Reshaping a nanobody against a PF11823 family protein

A phenylalanine sits in the last strand of the target, a PF11823 family protein from the Terrabacteria group, offering an aromatic surface beside backbone that can pair with a binder. A prediction model, rather than any experiment, supplies every structure and outcome here.

Target: MRYVALFYSHFGAIRFHGLCQKAGWSARMGPVPRALSSSCGTCVRYEGERPCPVPTMPEEVEGIFEEEEEGYRKVFARED

Starting nanobody: QVQLVESGGGLVQAGGSLRLSCAASGSELSKYTMGWYRQAPGKQREVVATSSTGGTLKYADSVKGRFTISRDNDKNTVDLQMNNLKPEDTADYYCRATEKLRGGVKFFYWGQGTQVTVSS

Structure prediction before any mutation:
């Protein structure tokens, strides 16, 4: 499945990108899509069997969306 | 990981009724807030009805009095009874399970959807 992860900080994006690479997942950093809203302007687009490459969701992850043919659907969020 | 499969969609005339069903596998529905969502062509996906783990039911204003969400724990399903259907109800209908975990995090699990078309 194809995902977009959003972060509270750019450093969170760098760390998550590294975790994806370590898991052997295809991952790219880039600008947050206009349809999505994030605390920082950098997202990670990646492919994997599940939303997170590690057992525990990193604290820097603000949300995760699954990419659809037209748009995005939320698969992970935090309560405020 | 819960997997969800919707069924019961189809073509119906205005004023008619349909019952959608969402069958869950891989986990018990009692763990989740369950919801029905819909998306019309060119529109954003919107909530239709939800059933919390505590039994609280909520409905979008546009469907109140016409739609009823219900659970069947024995069959591990959540249904949406849709009465007095209108052309405006035409959409893809999706089942969603929300899992709340420690630390204030949520995971959302989606079905593939079932199409409802209401003709005038």
């Amino acid at each position: 499945m194809r995902y977009v992860a959003l972060f509270y900080s750019h450093f969170g994006a760098i760390r998550f990108h590294g975790l994806c690479q370590k898991a052997g997942w295809s991952a790219r950093m880039g600008p947050v899509p206009r349809a999505l809203s994030s605390s920082c302007g950098t997202c990670v687009r990646y492919e994997g069997e599940r939303p997170c490459p590690v057992p525990t969701m990193p604290e820097e992850v603000e949300g995760i969306f699954e990419e659809e043919e037209e748009g995005y659907r939320k698969v992970f969020a935090r309560e405020d | 990981q819960v997997q969800l499969v919707e069924s019961g969609g189809g073509l119906v005339q205005a004023g008619g009724s349909l019952r959608l069903s969402c069958a869950a596998s891989g986990s018990e529905l009692s763990k989740y807030t369950m919801g029905w969502y819909r998306q019309a062509p060119g529109k954003q996906r919107e909530v239709v009805a939800t059933s919390s783990t505590g039994g609280t039911l909520k409905y979008a204003d546009s469907v109140k009095g016409r739609f009823t969400i219900s659970r069947d724990n024995d069959k591990n399903t959540v249904d949406l009874q849709m009465n007095n259907l209108k052309p405006e109800d035409t959409a893809d209908y999706y089942c969603r399970a929300t899992e709340k975990l420690r630390g204030g995090v949520k995971f959302f699990y989606w079905g593939q959807g079932t199409q409802v078309t209401v003709s005038s």

Numbering runs sequentially along each chain. The nanobody's CDR3 loop lies along that strand, beside target F76. Each step mutates the incumbent, the best nanobody so far.

Problem: Binder F107 rests on target M57 and F76, while F108 covers target K74 through A77 and pairs backbones with V75. Does F107L/F108M undermine the incumbent?

Solution: Yes, predicted binding falls sharply, with no reliable pose. Flexible side chains probably replace the flat rings poorly.

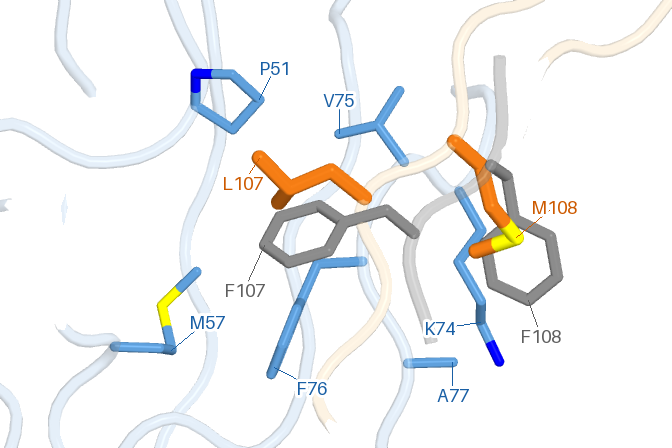
F107L/F108M near target M57 and K74 through A77, with old side chains gray, new ones orange and target residues blue. Only one of the repeated predictions is pictured each time, with dashes for its possible hydrogen bonds; the text goes by what most predictions agree on, which may be fewer bonds.

Problem: Consider K100A/F107Y, where K100 forms a salt bridge with target E79 and F107 touches M57 and F76. Does it raise, lower or preserve binding?

Solution: It lowers predicted binding, and the pose is uncertain. Alanine cannot form the bridge, which may explain the decline.

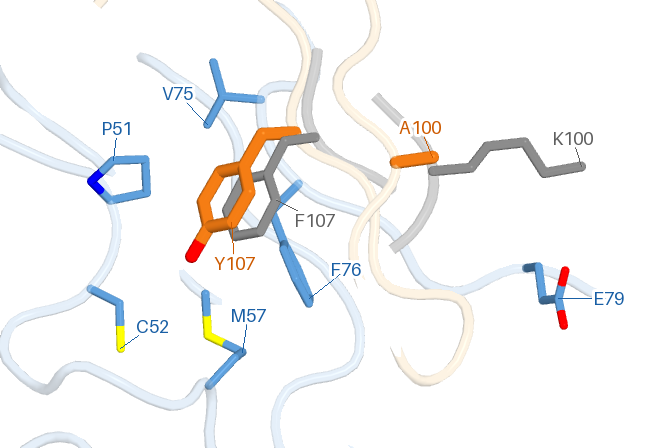
K100A/F107Y near target M57, F76 and E79.

Problem: K100N/F108V changes the partner of target E79 and the ring over K74 through A77. Would dropping it mean missing a better binder?

Solution: No, modelled binding declines steeply, without a dependable pose. Losing either the charge or the broad ring could be responsible.

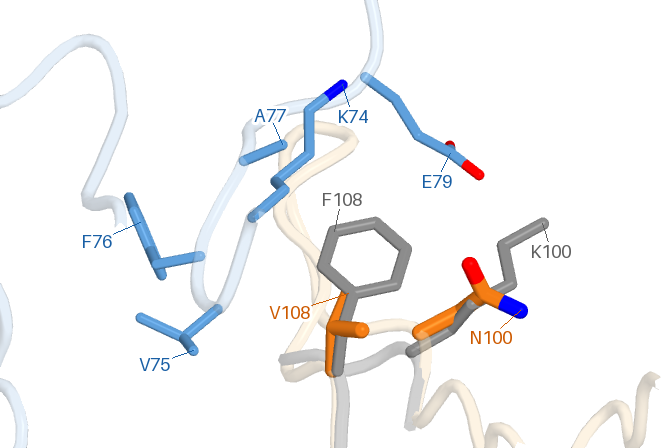
K100N/F108V, overlaid on the earlier pose, near target F76 and E79.

Problem: Binder V105 touches target F76 and R78, and F107 touches M57 and F76. True or false: V105M/F107Y weakens binding.

Solution: False, the prediction barely shifts, so the incumbent stays. Methionine adds target M57 and tyrosine adds P51, with no evident net gain.

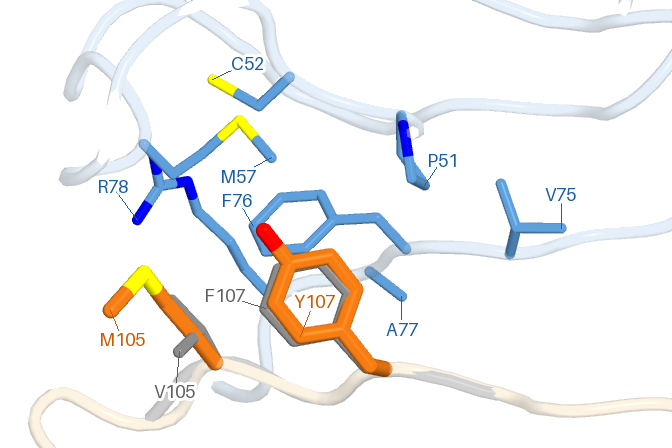
V105M/F107Y near target P51, M57, F76 and R78.

Problem: Binder K100 bridges to target E79, while K106 leans on E79 and pairs backbones with A77. What happens to binding with K100P/K106L?

Solution: It likely goes down, and no convincing pose emerges. Both positive charges near E79 disappear, and proline may also distort the loop.

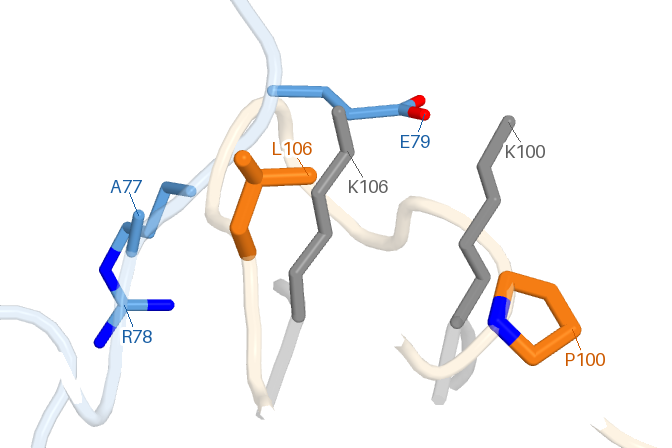
K100P/K106L, overlaid on the earlier pose, near target A77 through E79.

Problem: Binder G104 pairs backbones with target E79, and F108 covers K74 through A77. Is it correct that G104H/F108I outperforms the incumbent?

Solution: Incorrect, it is predicted to underperform badly, with no settled pose. Histidine may restrict the loop, or branched isoleucine may fit the strand poorly.

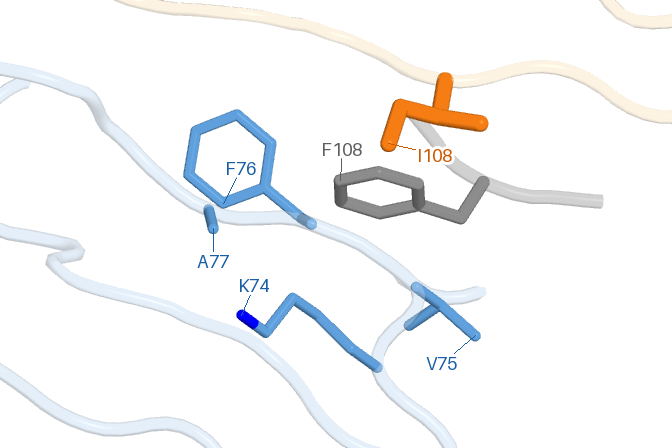
F108I near target K74 through A77.

Problem: G104Y/F108Y alters the same contacts with target E79 and K74 through A77. Does it undermine the incumbent?

Solution: Yes, computed binding drops heavily and the pose is unresolved. A ring remains at 108, so its added hydroxyl or the bulk at 104 may be responsible.

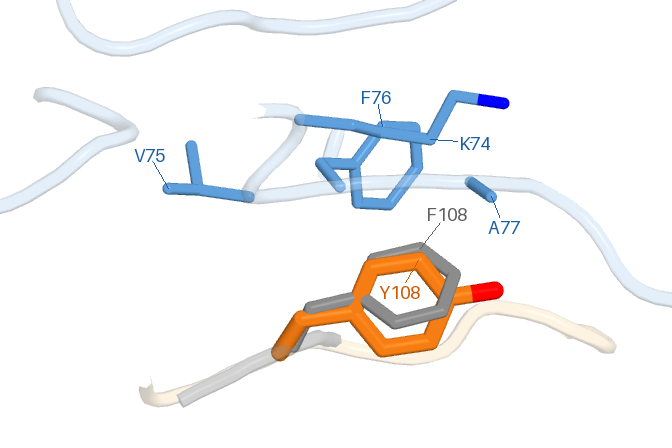
F108Y near target K74 through A77.

Problem: Consider K106D/F107Y, where K106 meets target A77 and E79, and F107 meets M57 and F76. Does binding rise, fall or hold?

Solution: It falls far in the prediction, leaving no trustworthy pose. Tyrosine was tolerated alongside M105, so repulsion between aspartate and target E79 seems likelier.

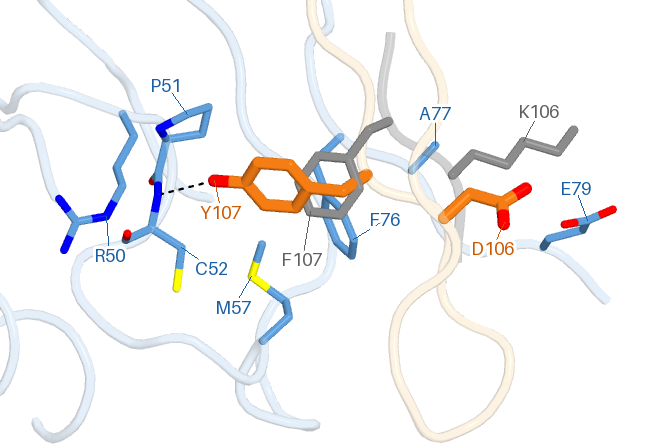
K106D/F107Y near target M57, F76, A77 and E79.

Problem: F107K/F108L replaces the rings against target M57 and K74 through A77. Would skipping it mean missing a better binder?

Solution: No, expected binding is much weaker, with no firm pose. Both rings are gone, and lysine probably suits the greasy M57 and F76 patch poorly.

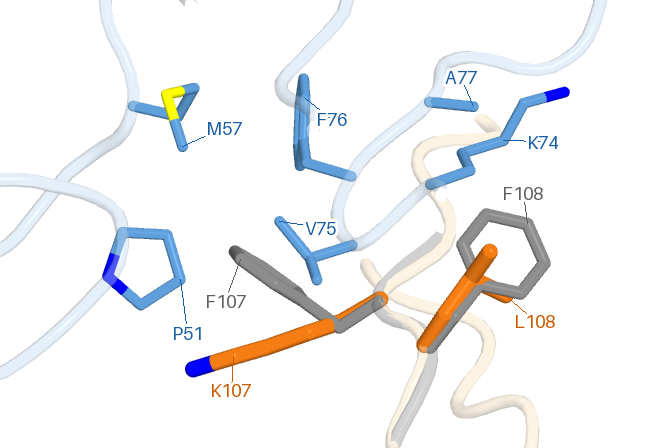
F107K/F108L, overlaid on the earlier pose, near target M57 and F76.

Problem: Binder E28, in CDR1, has no steady target contact. True or false: E28S weakens binding.

Solution: False, predicted binding hardly moves. Serine makes no lasting contact either, and the incumbent stays.

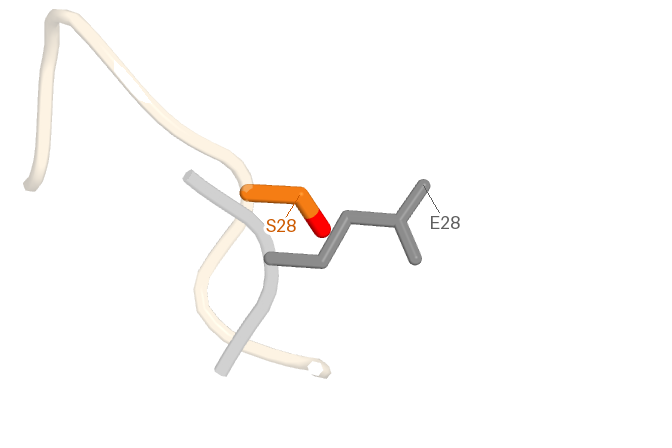
E28S, with no target residue close enough to draw.

Problem: Binder V105 lies against target F76 and R78, and F107 against M57 and F76. What happens with V105A/F107Y?

Solution: Binding likely goes up, making this the incumbent. Alanine keeps valine's partners, and tyrosine adds target P51. Only position 105 differs from V105M/F107Y, suggesting that a small residue fits better there.

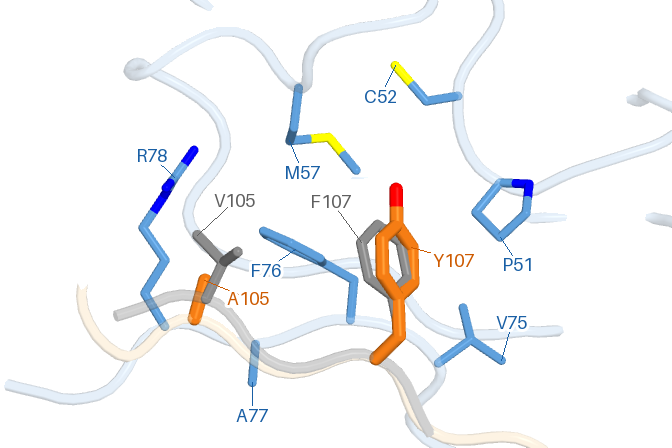
V105A/F107Y near target P51, M57, F76 and R78.

Problem: Binder K106 now bridges to target E79 and pairs with A77, while Y107 touches P51, M57 and F76. Does K106F/Y107W outperform the incumbent?

Solution: Yes, in the prediction, and it takes over. Phenylalanine keeps the backbone bond and lies on target R78 and E79, while tryptophan adds V75. Broader packing apparently outweighs the lost bridge, though neither mutation is isolated.

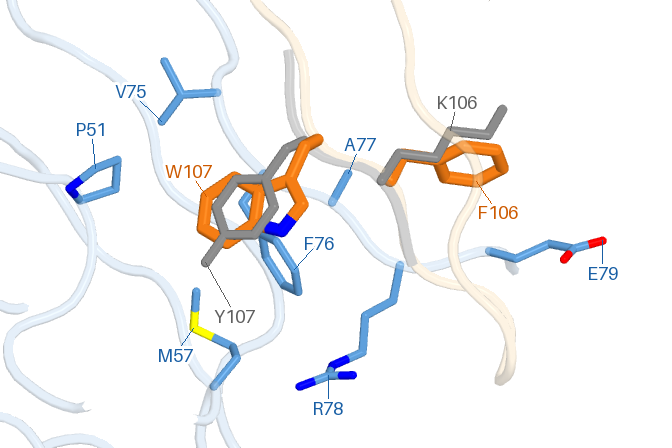
K106F/Y107W near target V75, F76, R78 and E79.

Problem: Binder T98 has no steady contact, and W107 touches target P51, M57, V75 and F76. Does T98S/W107Y undermine the incumbent?

Solution: No, predicted binding improves, and both mutations carry forward. Tyrosine gives up V75 and serine makes no steady contact, so the contacts leave this gain unexplained.

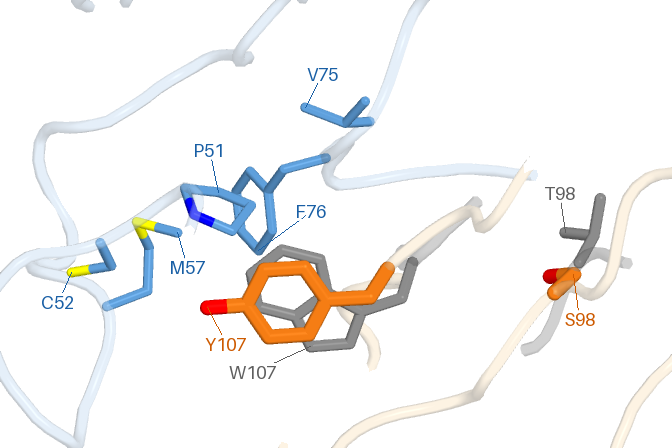
T98S/W107Y near target P51, M57, V75 and F76.

Problem: Consider G104S/F108M, where G104 now grazes target R78, and F108 covers K74 through A77 plus D80. Does it raise, lower or preserve binding?

Solution: It greatly lowers modelled binding. Serine hydrogen-bonds to target E79, but methionine misses D80, binder F106 loses R78 and D80, and binder R45 loses its bridge to E68. The loop may have shifted.

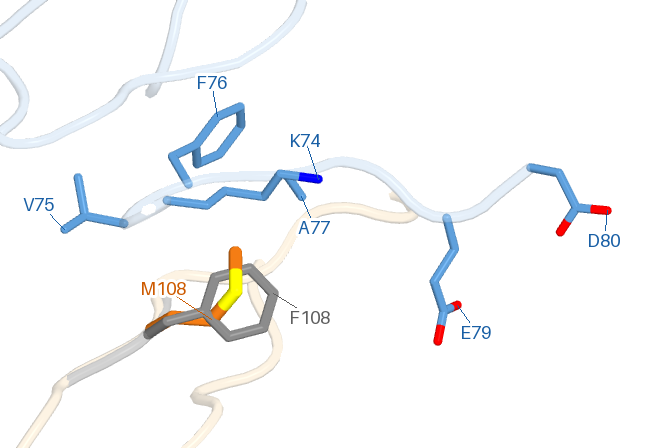
F108M near target K74 through A77, E79 and D80.

Problem: Binder A105 rests on target F76 and R78. Would dropping A105G mean missing a better binder?

Solution: Yes, it is predicted to bind better and becomes the incumbent. Glycine only brushes target F76, A77 and R78; its smallness or flexibility may let its neighbours settle.

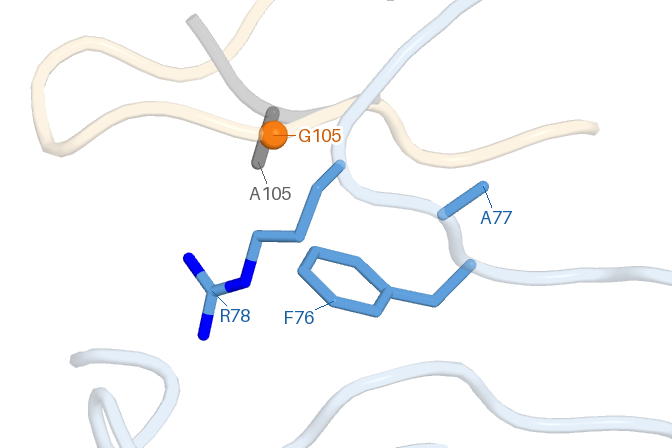
A105G near target F76, A77 and R78.

Problem: Binder L101 touches target F76, while F106 pairs with A77 and covers R78 through D80. True or false: L101D/F106I weakens binding.

Solution: True, by prediction. Aspartate keeps F76 and hydrogen-bonds to target M57's backbone, but isoleucine misses R78. The links from binder R45 to target E68 and binder S98 to target D80 also vanish, suggesting a looser fit.

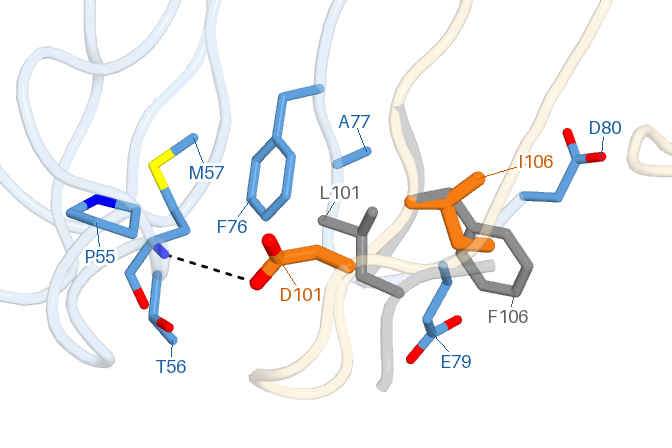
L101D/F106I near target M57, F76, E79 and D80.

Problem: Binder F106 spans target A77 through D80, and Y107 touches P51, M57 and F76. What happens with F106H/Y107I?

Solution: Binding likely plunges, and no credible pose remains. Histidine is smaller and more polar, and isoleucine lacks a ring; either could spoil the packing.

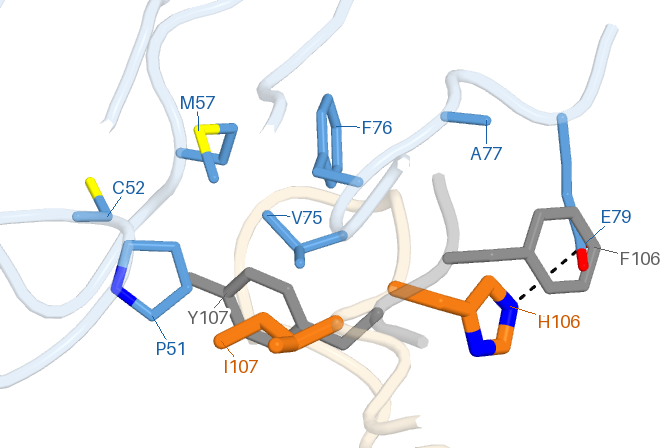
F106H/Y107I near target P51, M57, F76 and E79.

Problem: F106K/Y107F changes those same rings, over target A77 through D80 and P51, M57 and F76. Does it outperform the incumbent?

Solution: No, predicted binding is far weaker. F107 keeps tyrosine's partners, but lysine retains only the backbone bond, and binder R96 and S98 release target D80. That points toward the ring lost at 106, without isolating it.

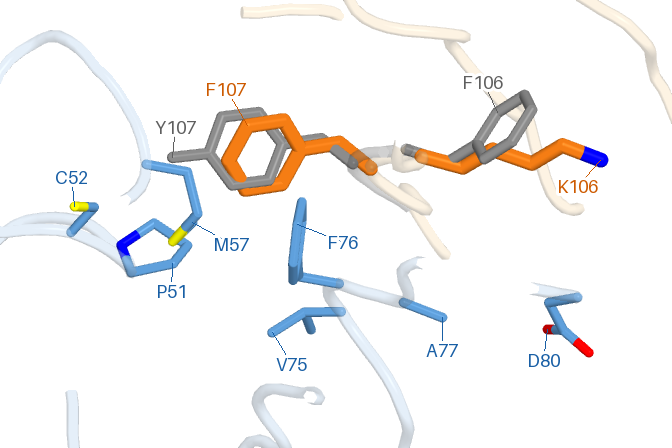
F106K/Y107F near target M57, F76, A77 and D80.

The best design carries T98S/V105G/K106F/F107Y. It has a confidently modelled interface and is predicted to bind far better than the start.

Final nanobody: QVQLVESGGGLVQAGGSLRLSCAASGSELSKYTMGWYRQAPGKQREVVATSSTGGTLKYADSVKGRFTISRDNDKNTVDLQMNNLKPEDTADYYCRASEKLRGGGFYFYWGQGTQVTVSS

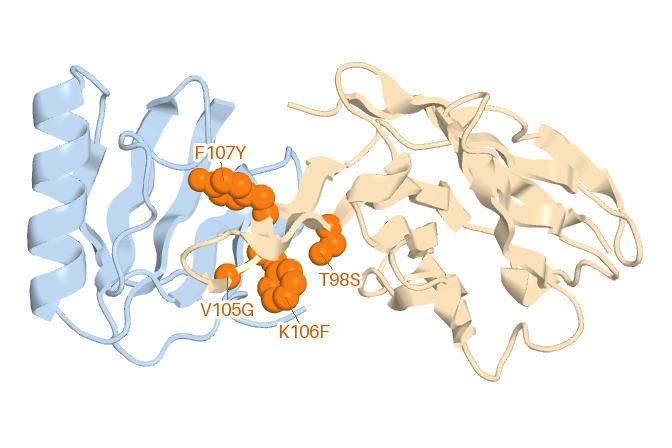
The final complex, target pale blue and binder pale orange, with side chains changed from the start as orange spheres.

The predictions favor a CDR3 that pairs backbones with target V75 and A77 and presents a run of aromatics: F106 over target R78 through D80, Y107 on P51, M57 and F76, and F108 along the strand. They favor glycine at binder 105, whose gain was isolated. In support, binder L101 touches target F76, binder R96 and S98 hold target D80, and framework R45 and W110 meet target E68 and R73 respectively.

The predictions discourage nonaromatic residues at binder 107, a negative charge at 106, and replacing K100, G104 or F108. Those changes always came paired with another, so individual blame remains uncertain.